Side-chain replacements in a minibinder for a bacterial DUF6283 family protein

The target is a bacterial DUF6283 family protein: MAQRNSKDLFRLKRPCADCPFRADRPQQKGWLGYQRAKEISTHVLQENGVFPCHKTLYRGKKHEAMCAGALSMLHHATAQDSPFGNGAVQIAERLGWYDPATQNHDTPVFADIEQMARFHANGIDVGDGV

The starting minibinder is: SSEAQRLINLIRRLLDRKDLSEEDKRRAADLLERAIRILMMMGYVFGDDDDEDPYSYSYYPGYDFDFDFDDIQEFREIAREIEKLLDR

The two are predicted to dock like this:
Amino acid sequence: MAQRNSKDLFRLKRPCADCPFRADRPQQKGWLGYQRAKEISTHVLQENGVFPCHKTLYRGKKHEAMCAGALSMLHHATAQDSPFGNGAVQIAERLGWYDPATQNHDTPVFADIEQMARFHANGIDVGDGV
Amino acid sequence: SSEAQRLINLIRRLLDRKDLSEEDKRRAADLLERAIRILMMMGYVFGDDDDEDPYSYSYYPGYDFDFDFDDIQEFREIAREIEKLLDR
């Protein structure tokens, strides 16, 4: 069995250039669509989702790591005495696998689910499921 | 989902125990790591394995992810193992 350290799950300390959670990438407006972006951010903030960075996921390889932009969005949301939270990340913090103080939180990420969903809205998924 | 929430609650109860041996703590950490990897796969779907197009509308597409039924059984086995540790 290849040696895997549980700290590797949270090794990404800053959002990548293509992170869907970044609010400072205007060229990514409309990328995911409203509903998809809402799904992704809801999973992280309200459904204990552990959202992987796509650059760490390869078929047949087990090197996945949680998206640092998702961690920053979660960090900012929970610092505001909000109802949001993520139990998997909280447990990882208790175990010493994740330390939010070592994350780069200076890269702009969306403040909430609706901001992310509207930024990524592209008109394709707005009229479909109603 | 409700299954993920249930598992998280079980792990919290286990970690709140003050009588865990170092061996039990290592076992609990291994179980949590396995659970996190399964949660990543259940909440994330791939397009192509080598798809690096940042402008793909289907960046996280529906269900073309290669899903292994053994992973579902692993999730349930993890929950059972945690319950056994809680009963000690």

All structures and binding effects described here are computed predictions, not experimental measurements.

The first mutant, Y55P, leaves predicted binding about the same. In the binder's long loop, tyrosine rests against target Q27, whereas proline lies against target W31 and hydrogen-bonds to it through the backbone. Binder Y59 also loses its contact with target H54. The exchange brings no clear benefit, and the starting sequence remains the working design.

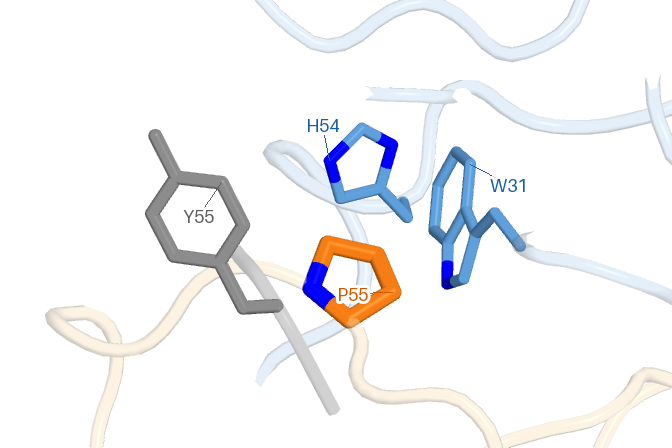
Y55P near target W31 and H54, with the old binder overlaid on the new pose; close-ups show the old side chain gray, the new one orange and target residues blue. Dashes in these pictures mark polar contacts in a single prediction; the text goes by what most predictions agree on, which may be fewer bonds.

I36Q brings a large predicted loss. The isoleucine, on the binder's second helix, sits among target L9, V50 and W97. The mutant cannot be placed reliably on the target, so its contacts are unknown, but a polar amide is probably a poor fit for this hydrophobic patch.

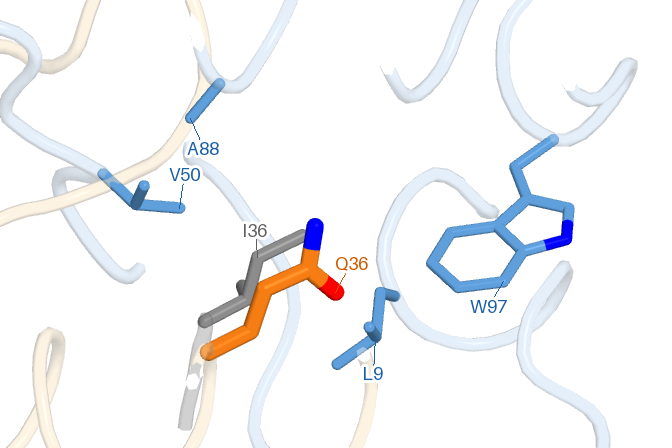
I36Q laid onto the earlier pose, with target L9, V50, A88 and W97.

L32F+M40F is a better predicted binder and becomes the working design. Both positions are on the second helix. Binder F32 keeps leucine's contacts with target I91, L95 and W97 and adds A88. Binder F40 keeps methionine's contacts with target V50, P52 and E64 through M66 and adds F51. The rings may fill these largely nonpolar surfaces more fully, although the pose also shifts and neither replacement can be credited alone.

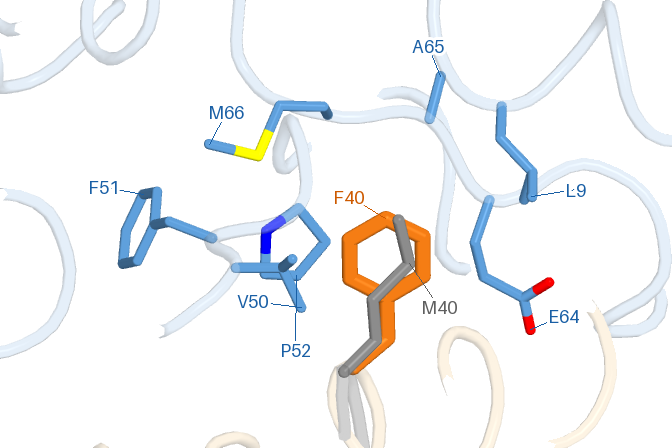
M40F among target L9, V50, F51, P52, E64, A65 and M66.

A29V+Y59W gives a predicted loss. On the second helix, valine keeps alanine's contact with target L95 and also reaches W97, but binder L15 comes away from target L95. In the loop, tryptophan gives up tyrosine's contact with target H54 and finds no lasting partner. Either replacement could be responsible, and neither is kept.

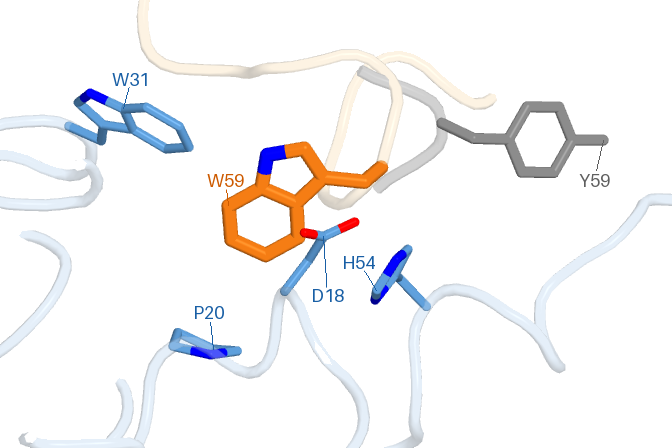
Y59W near target D18, P20, W31 and H54, with the old binder overlaid on the new pose.

Q5S+L15Y, both on the first helix, makes a poorer predicted binder. Glutamine hydrogen-bonds to target N48, while the shorter serine only grazes it and E47. Tyrosine still lies against target L95 but lacks the backbone hydrogen bond that L15 makes with target R94. Losing these polar links may loosen the helix's hold, though their effects cannot be separated.

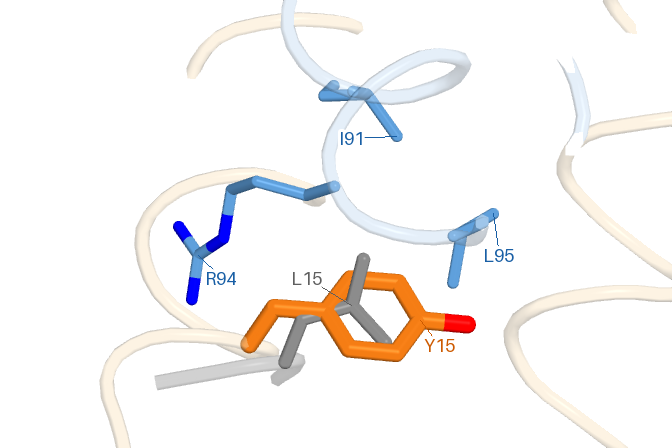
L15Y beside target I91, R94 and L95.

With F32L+Y59H, the predicted loss is large. Returning to leucine removes the contact with target A88, and histidine fails to hold target H54 as tyrosine does. Binder A29 and E33 also part from target L95 and L9, respectively. The result fits a useful role for the F32 ring, but the accompanying loop replacement prevents a firm conclusion.

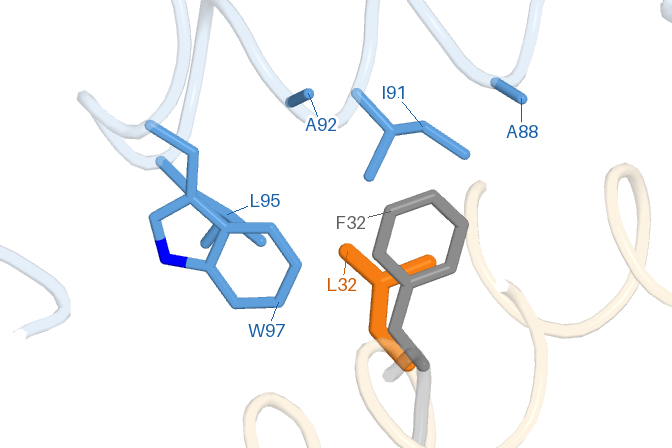
F32L with target A88, I91, A92, L95 and W97.

I8R is a much poorer predicted binder. On the first helix, isoleucine nestles against target N48, G87, A88 and I91. Arginine hydrogen-bonds to the backbone of target E47 and N48 but loses G87 and I91 as the pose shifts. In this sequence, the new polar bonds apparently do not make up for the lost packing.

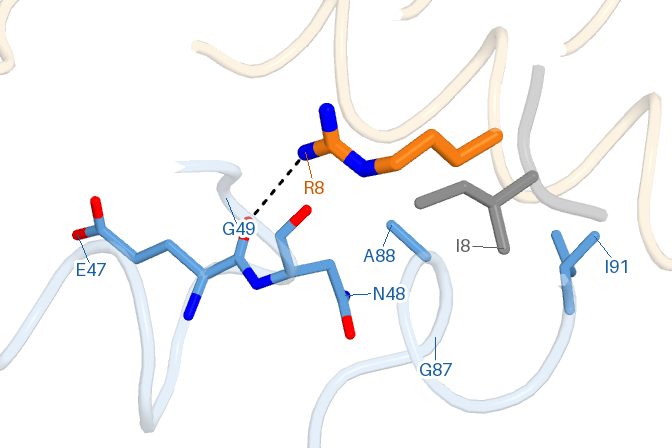
I8R with target E47, N48, G49, G87, A88 and I91.

R37L+Y63W results in a predicted loss. Binder R37, on the second helix, forms a salt bridge with target E64, hydrogen-bonds to the backbone of K62 and leans on L9. Leucine can keep only the last of these. In the loop, tryptophan meets target I40 just as tyrosine does, so the missing polar contacts of arginine are the likelier cause, though this pair does not prove it.

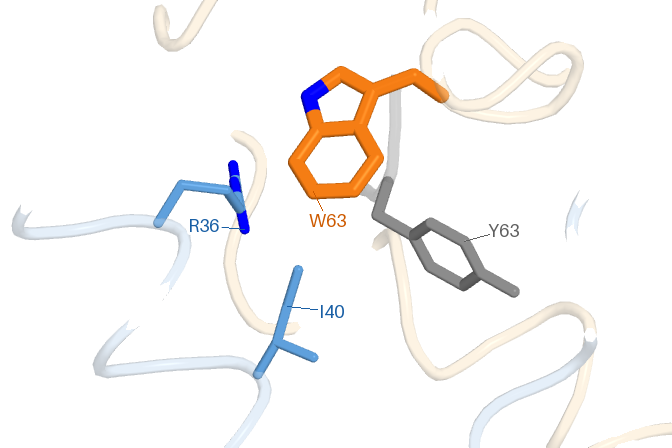
Y63W near target R36 and I40, with the old binder overlaid on the new pose.

Y57T+Y60H makes little difference to predicted binding and is not kept. Threonine finds target Y58, where the original Y57 has no stable partner, while histidine loses the contact between binder Y60 and target W31. These changes may offset each other, or both loop contacts may simply matter little.

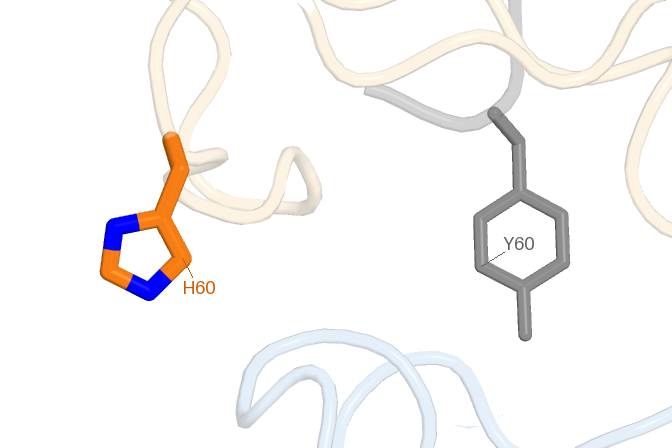
Y60H with the old binder overlaid on the new pose and no target residue close enough to draw.

A29R+F40Y produces a large predicted loss. Arginine touches target L95, as alanine does. Tyrosine gains target L9 and a hydrogen bond to the backbone of A65 but loses F51 and M66, and binder R37 loses its bond to target K62. Accommodating the hydroxyl may pull the ring out of place, though a charge beside the nonpolar target L95 could also be costly.

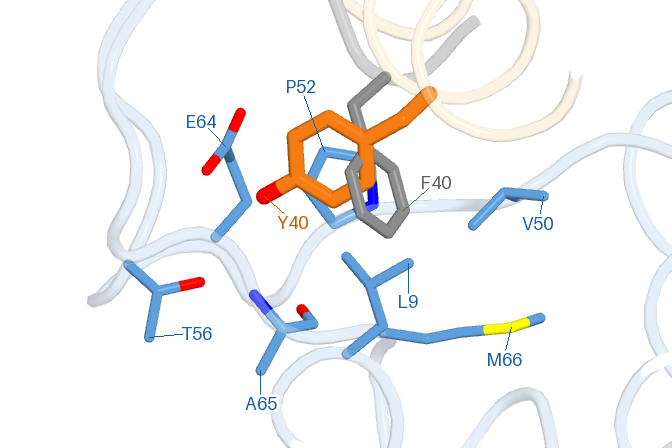
F40Y among target L9, V50, P52, E64, A65 and M66.

F40L is about even with the working design in predicted binding. Leucine holds target V50, P52 and E64 while giving up F51, A65 and M66. A smaller hydrophobic side chain thus seems sufficient here, which indirectly suggests that F32 matters more in the earlier L32F+M40F pair. The working design keeps F40.

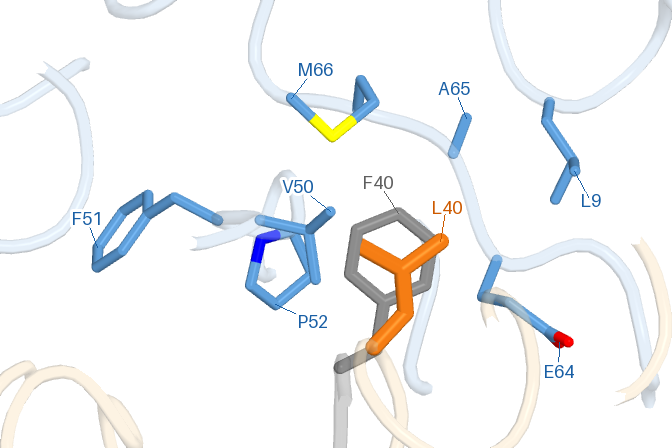
F40L among target V50, F51, P52, E64, A65 and M66.

R37H yields a poorer predicted binder. Histidine hydrogen-bonds to target E64 in place of arginine's salt bridge, and it reaches neither target L9 nor the K62 backbone. Together with the leucine mutant, this single replacement suggests that the site favors both the length and the positive charge of arginine.

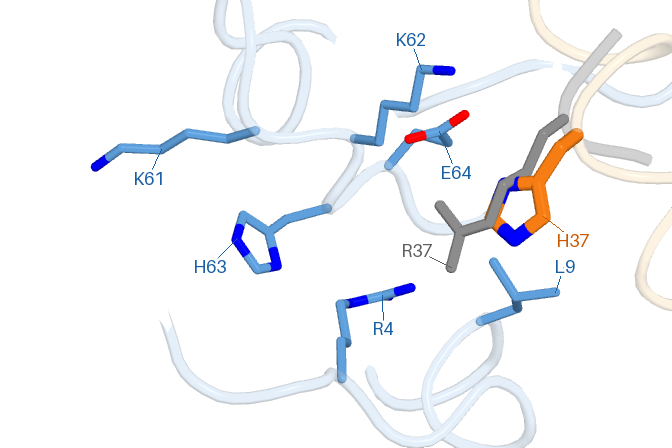
R37H with target R4, L9, K62, H63 and E64.

D16E, on the first helix, leads to a predicted loss. Aspartate forms a salt bridge with target R94, which glutamate only brushes despite carrying the same charge. The pose shifts, and binder Q5 and R12 lose their hydrogen bonds to target N48 and Q90. One extra methylene appears enough to disturb the geometry along this helix.

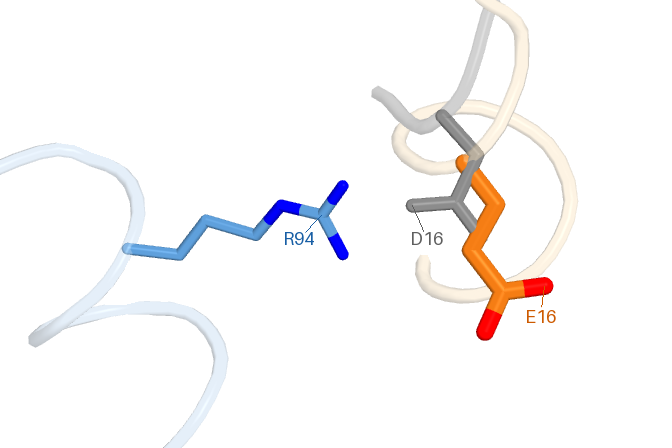
D16E beside target R94.

Predicted binding is essentially unchanged by E22I. Neither glutamate nor isoleucine makes a lasting contact with the target from this second-helix position, which probably explains why such a sharp change in chemistry has so little effect. E22 stays.

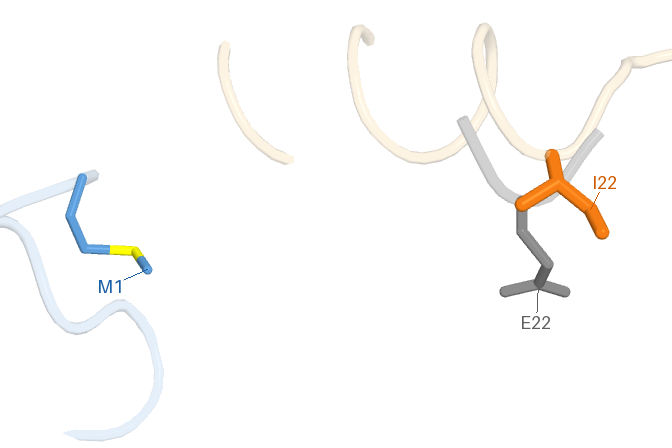
E22I with target M1.

R12Q gives a predicted gain and joins F32 and F40 in the working design. On the first helix, arginine hydrogen-bonds to target Q90. Glutamine keeps that bond, adds another to target R94 and rests on I91, while binder L15 and I36 settle against target R94 and F10, respectively. A neutral amide can accept a hydrogen bond from R94, so it plausibly suits this spot better than another positive charge.

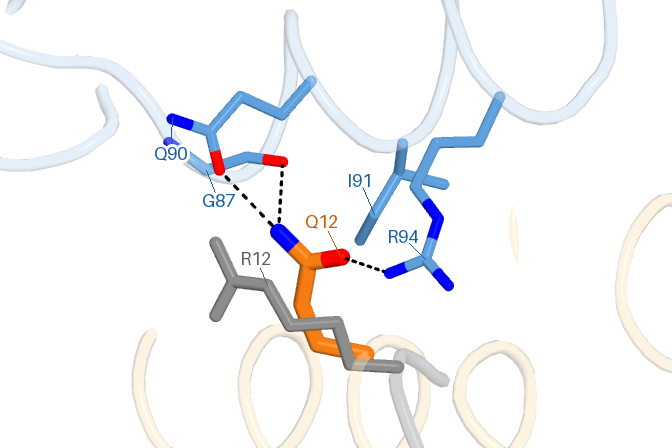
R12Q with target G87, Q90, I91 and R94.

I8R, now made alongside Q12, leaves predicted binding about level and is not adopted. This time arginine preserves isoleucine's contacts with target N48, G87, A88 and I91, although binder Q5 and Q12 lose their hydrogen bonds to target N48 and Q90. The contrast with the earlier large predicted loss shows that a replacement's effect depends on its neighbors. Positions 8 and 12 lie about one helical turn apart, so removing R12 may let R8 lie along the target without a like charge beside it.

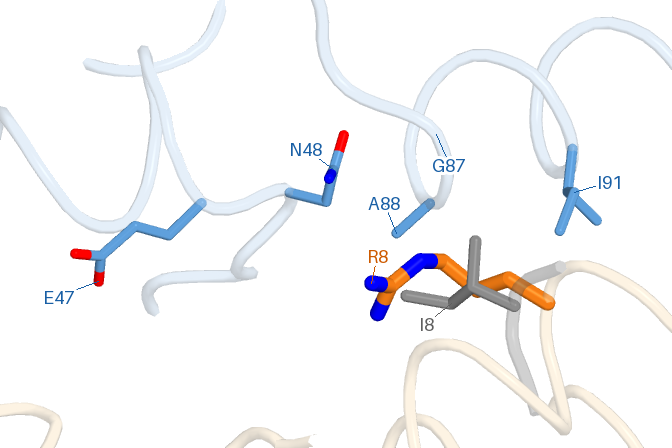
I8R with target E47, N48, G87, A88 and I91.

S56W brings neither a predicted gain nor a loss. The loop serine has no regular partner, and tryptophan reaches target R36. Aromatic rings often pair well with arginine, but this added contact yields no evident benefit, so S56 remains.

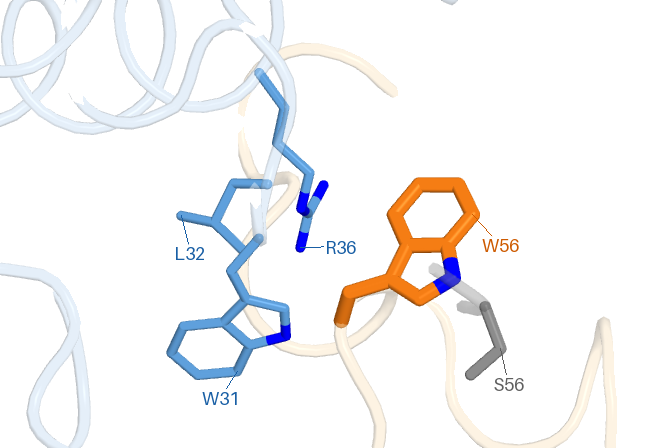
S56W near target W31, L32 and R36, with the old binder overlaid on the new pose.

G47Q+S56W is a comparable predicted binder to the working design. Glutamine meets target H54 from a loop position where glycine has no persistent contact, while W56 now fails to hold any target residue. Its contact with target R36 therefore looks easily lost, as might be expected in a mobile loop. Neither replacement is carried forward.

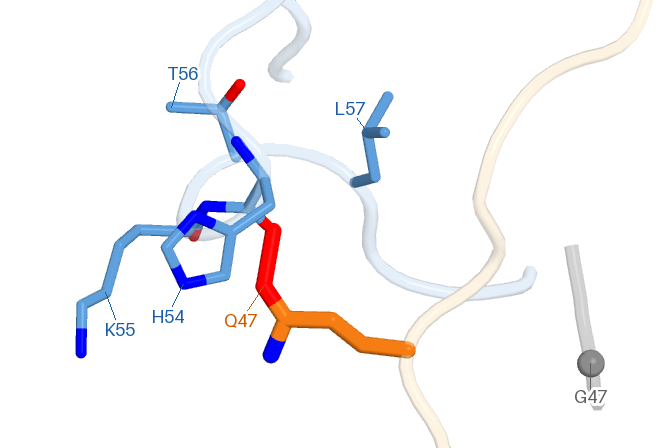
G47Q near target H54, K55, T56 and L57, with the old binder overlaid on the new pose.

Y60F has no appreciable effect on predicted binding. In the working design this loop tyrosine only skims target R36, and phenylalanine makes no consistent contact. The hydroxyl seems to contribute little, and Y60 is left in place.

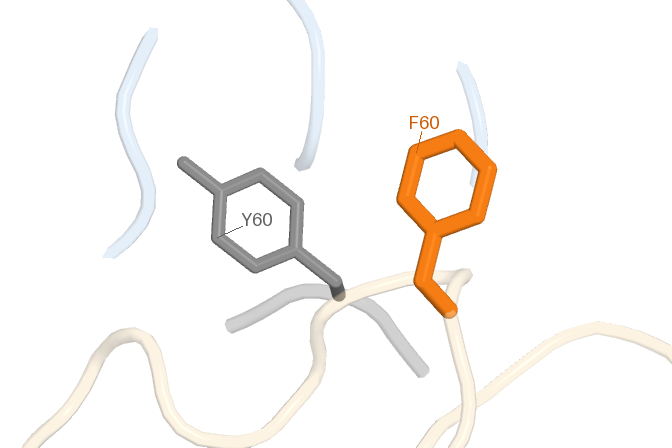
Y60F with the old binder overlaid on the new pose and no target residue close enough to draw.

The best design overall carries R12Q+L32F+M40F. It is a far better predicted binder than the start, with a confidently modelled interface, and its sequence is: SSEAQRLINLIQRLLDRKDLSEEDKRRAADLFERAIRILFMMGYVFGDDDDEDPYSYSYYPGYDFDFDFDDIQEFREIAREIEKLLDR

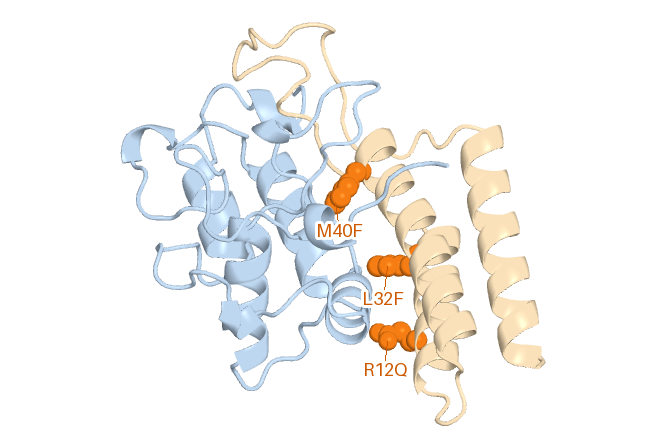
The whole final complex, with the target pale blue, the binder pale orange and side chains that differ from the start as orange spheres.

Against this target, the predictions favor a hydrophobic face spread across the binder's first two helices. That means phenylalanine at position 32 against target A88, I91 and W97, isoleucine at 36 against target F10 and V50, and phenylalanine or leucine at 40 against target V50 and P52. Position 8 should cover target G87, A88 and I91, which isoleucine does with either R12 or Q12 beside it. Around this face, the favored polar residues have the right reach as well as the right chemistry: glutamine at 12 for target Q90 and R94, aspartate at 16 for target R94, and arginine at 37 for target E64.

The predictions argue against a polar side chain at binder position 36, a longer acid at 16, a shorter or neutral residue at 37, and arginines at both 8 and 12. They also support keeping binder Q5, L15, A29 and Y59 and avoiding tyrosine at 40, though that evidence comes only from paired replacements. The replacements tried at loop positions 47, 55, 56, 57 and 60 rearrange contacts with little effect on predicted binding, so the helices deserve attention first.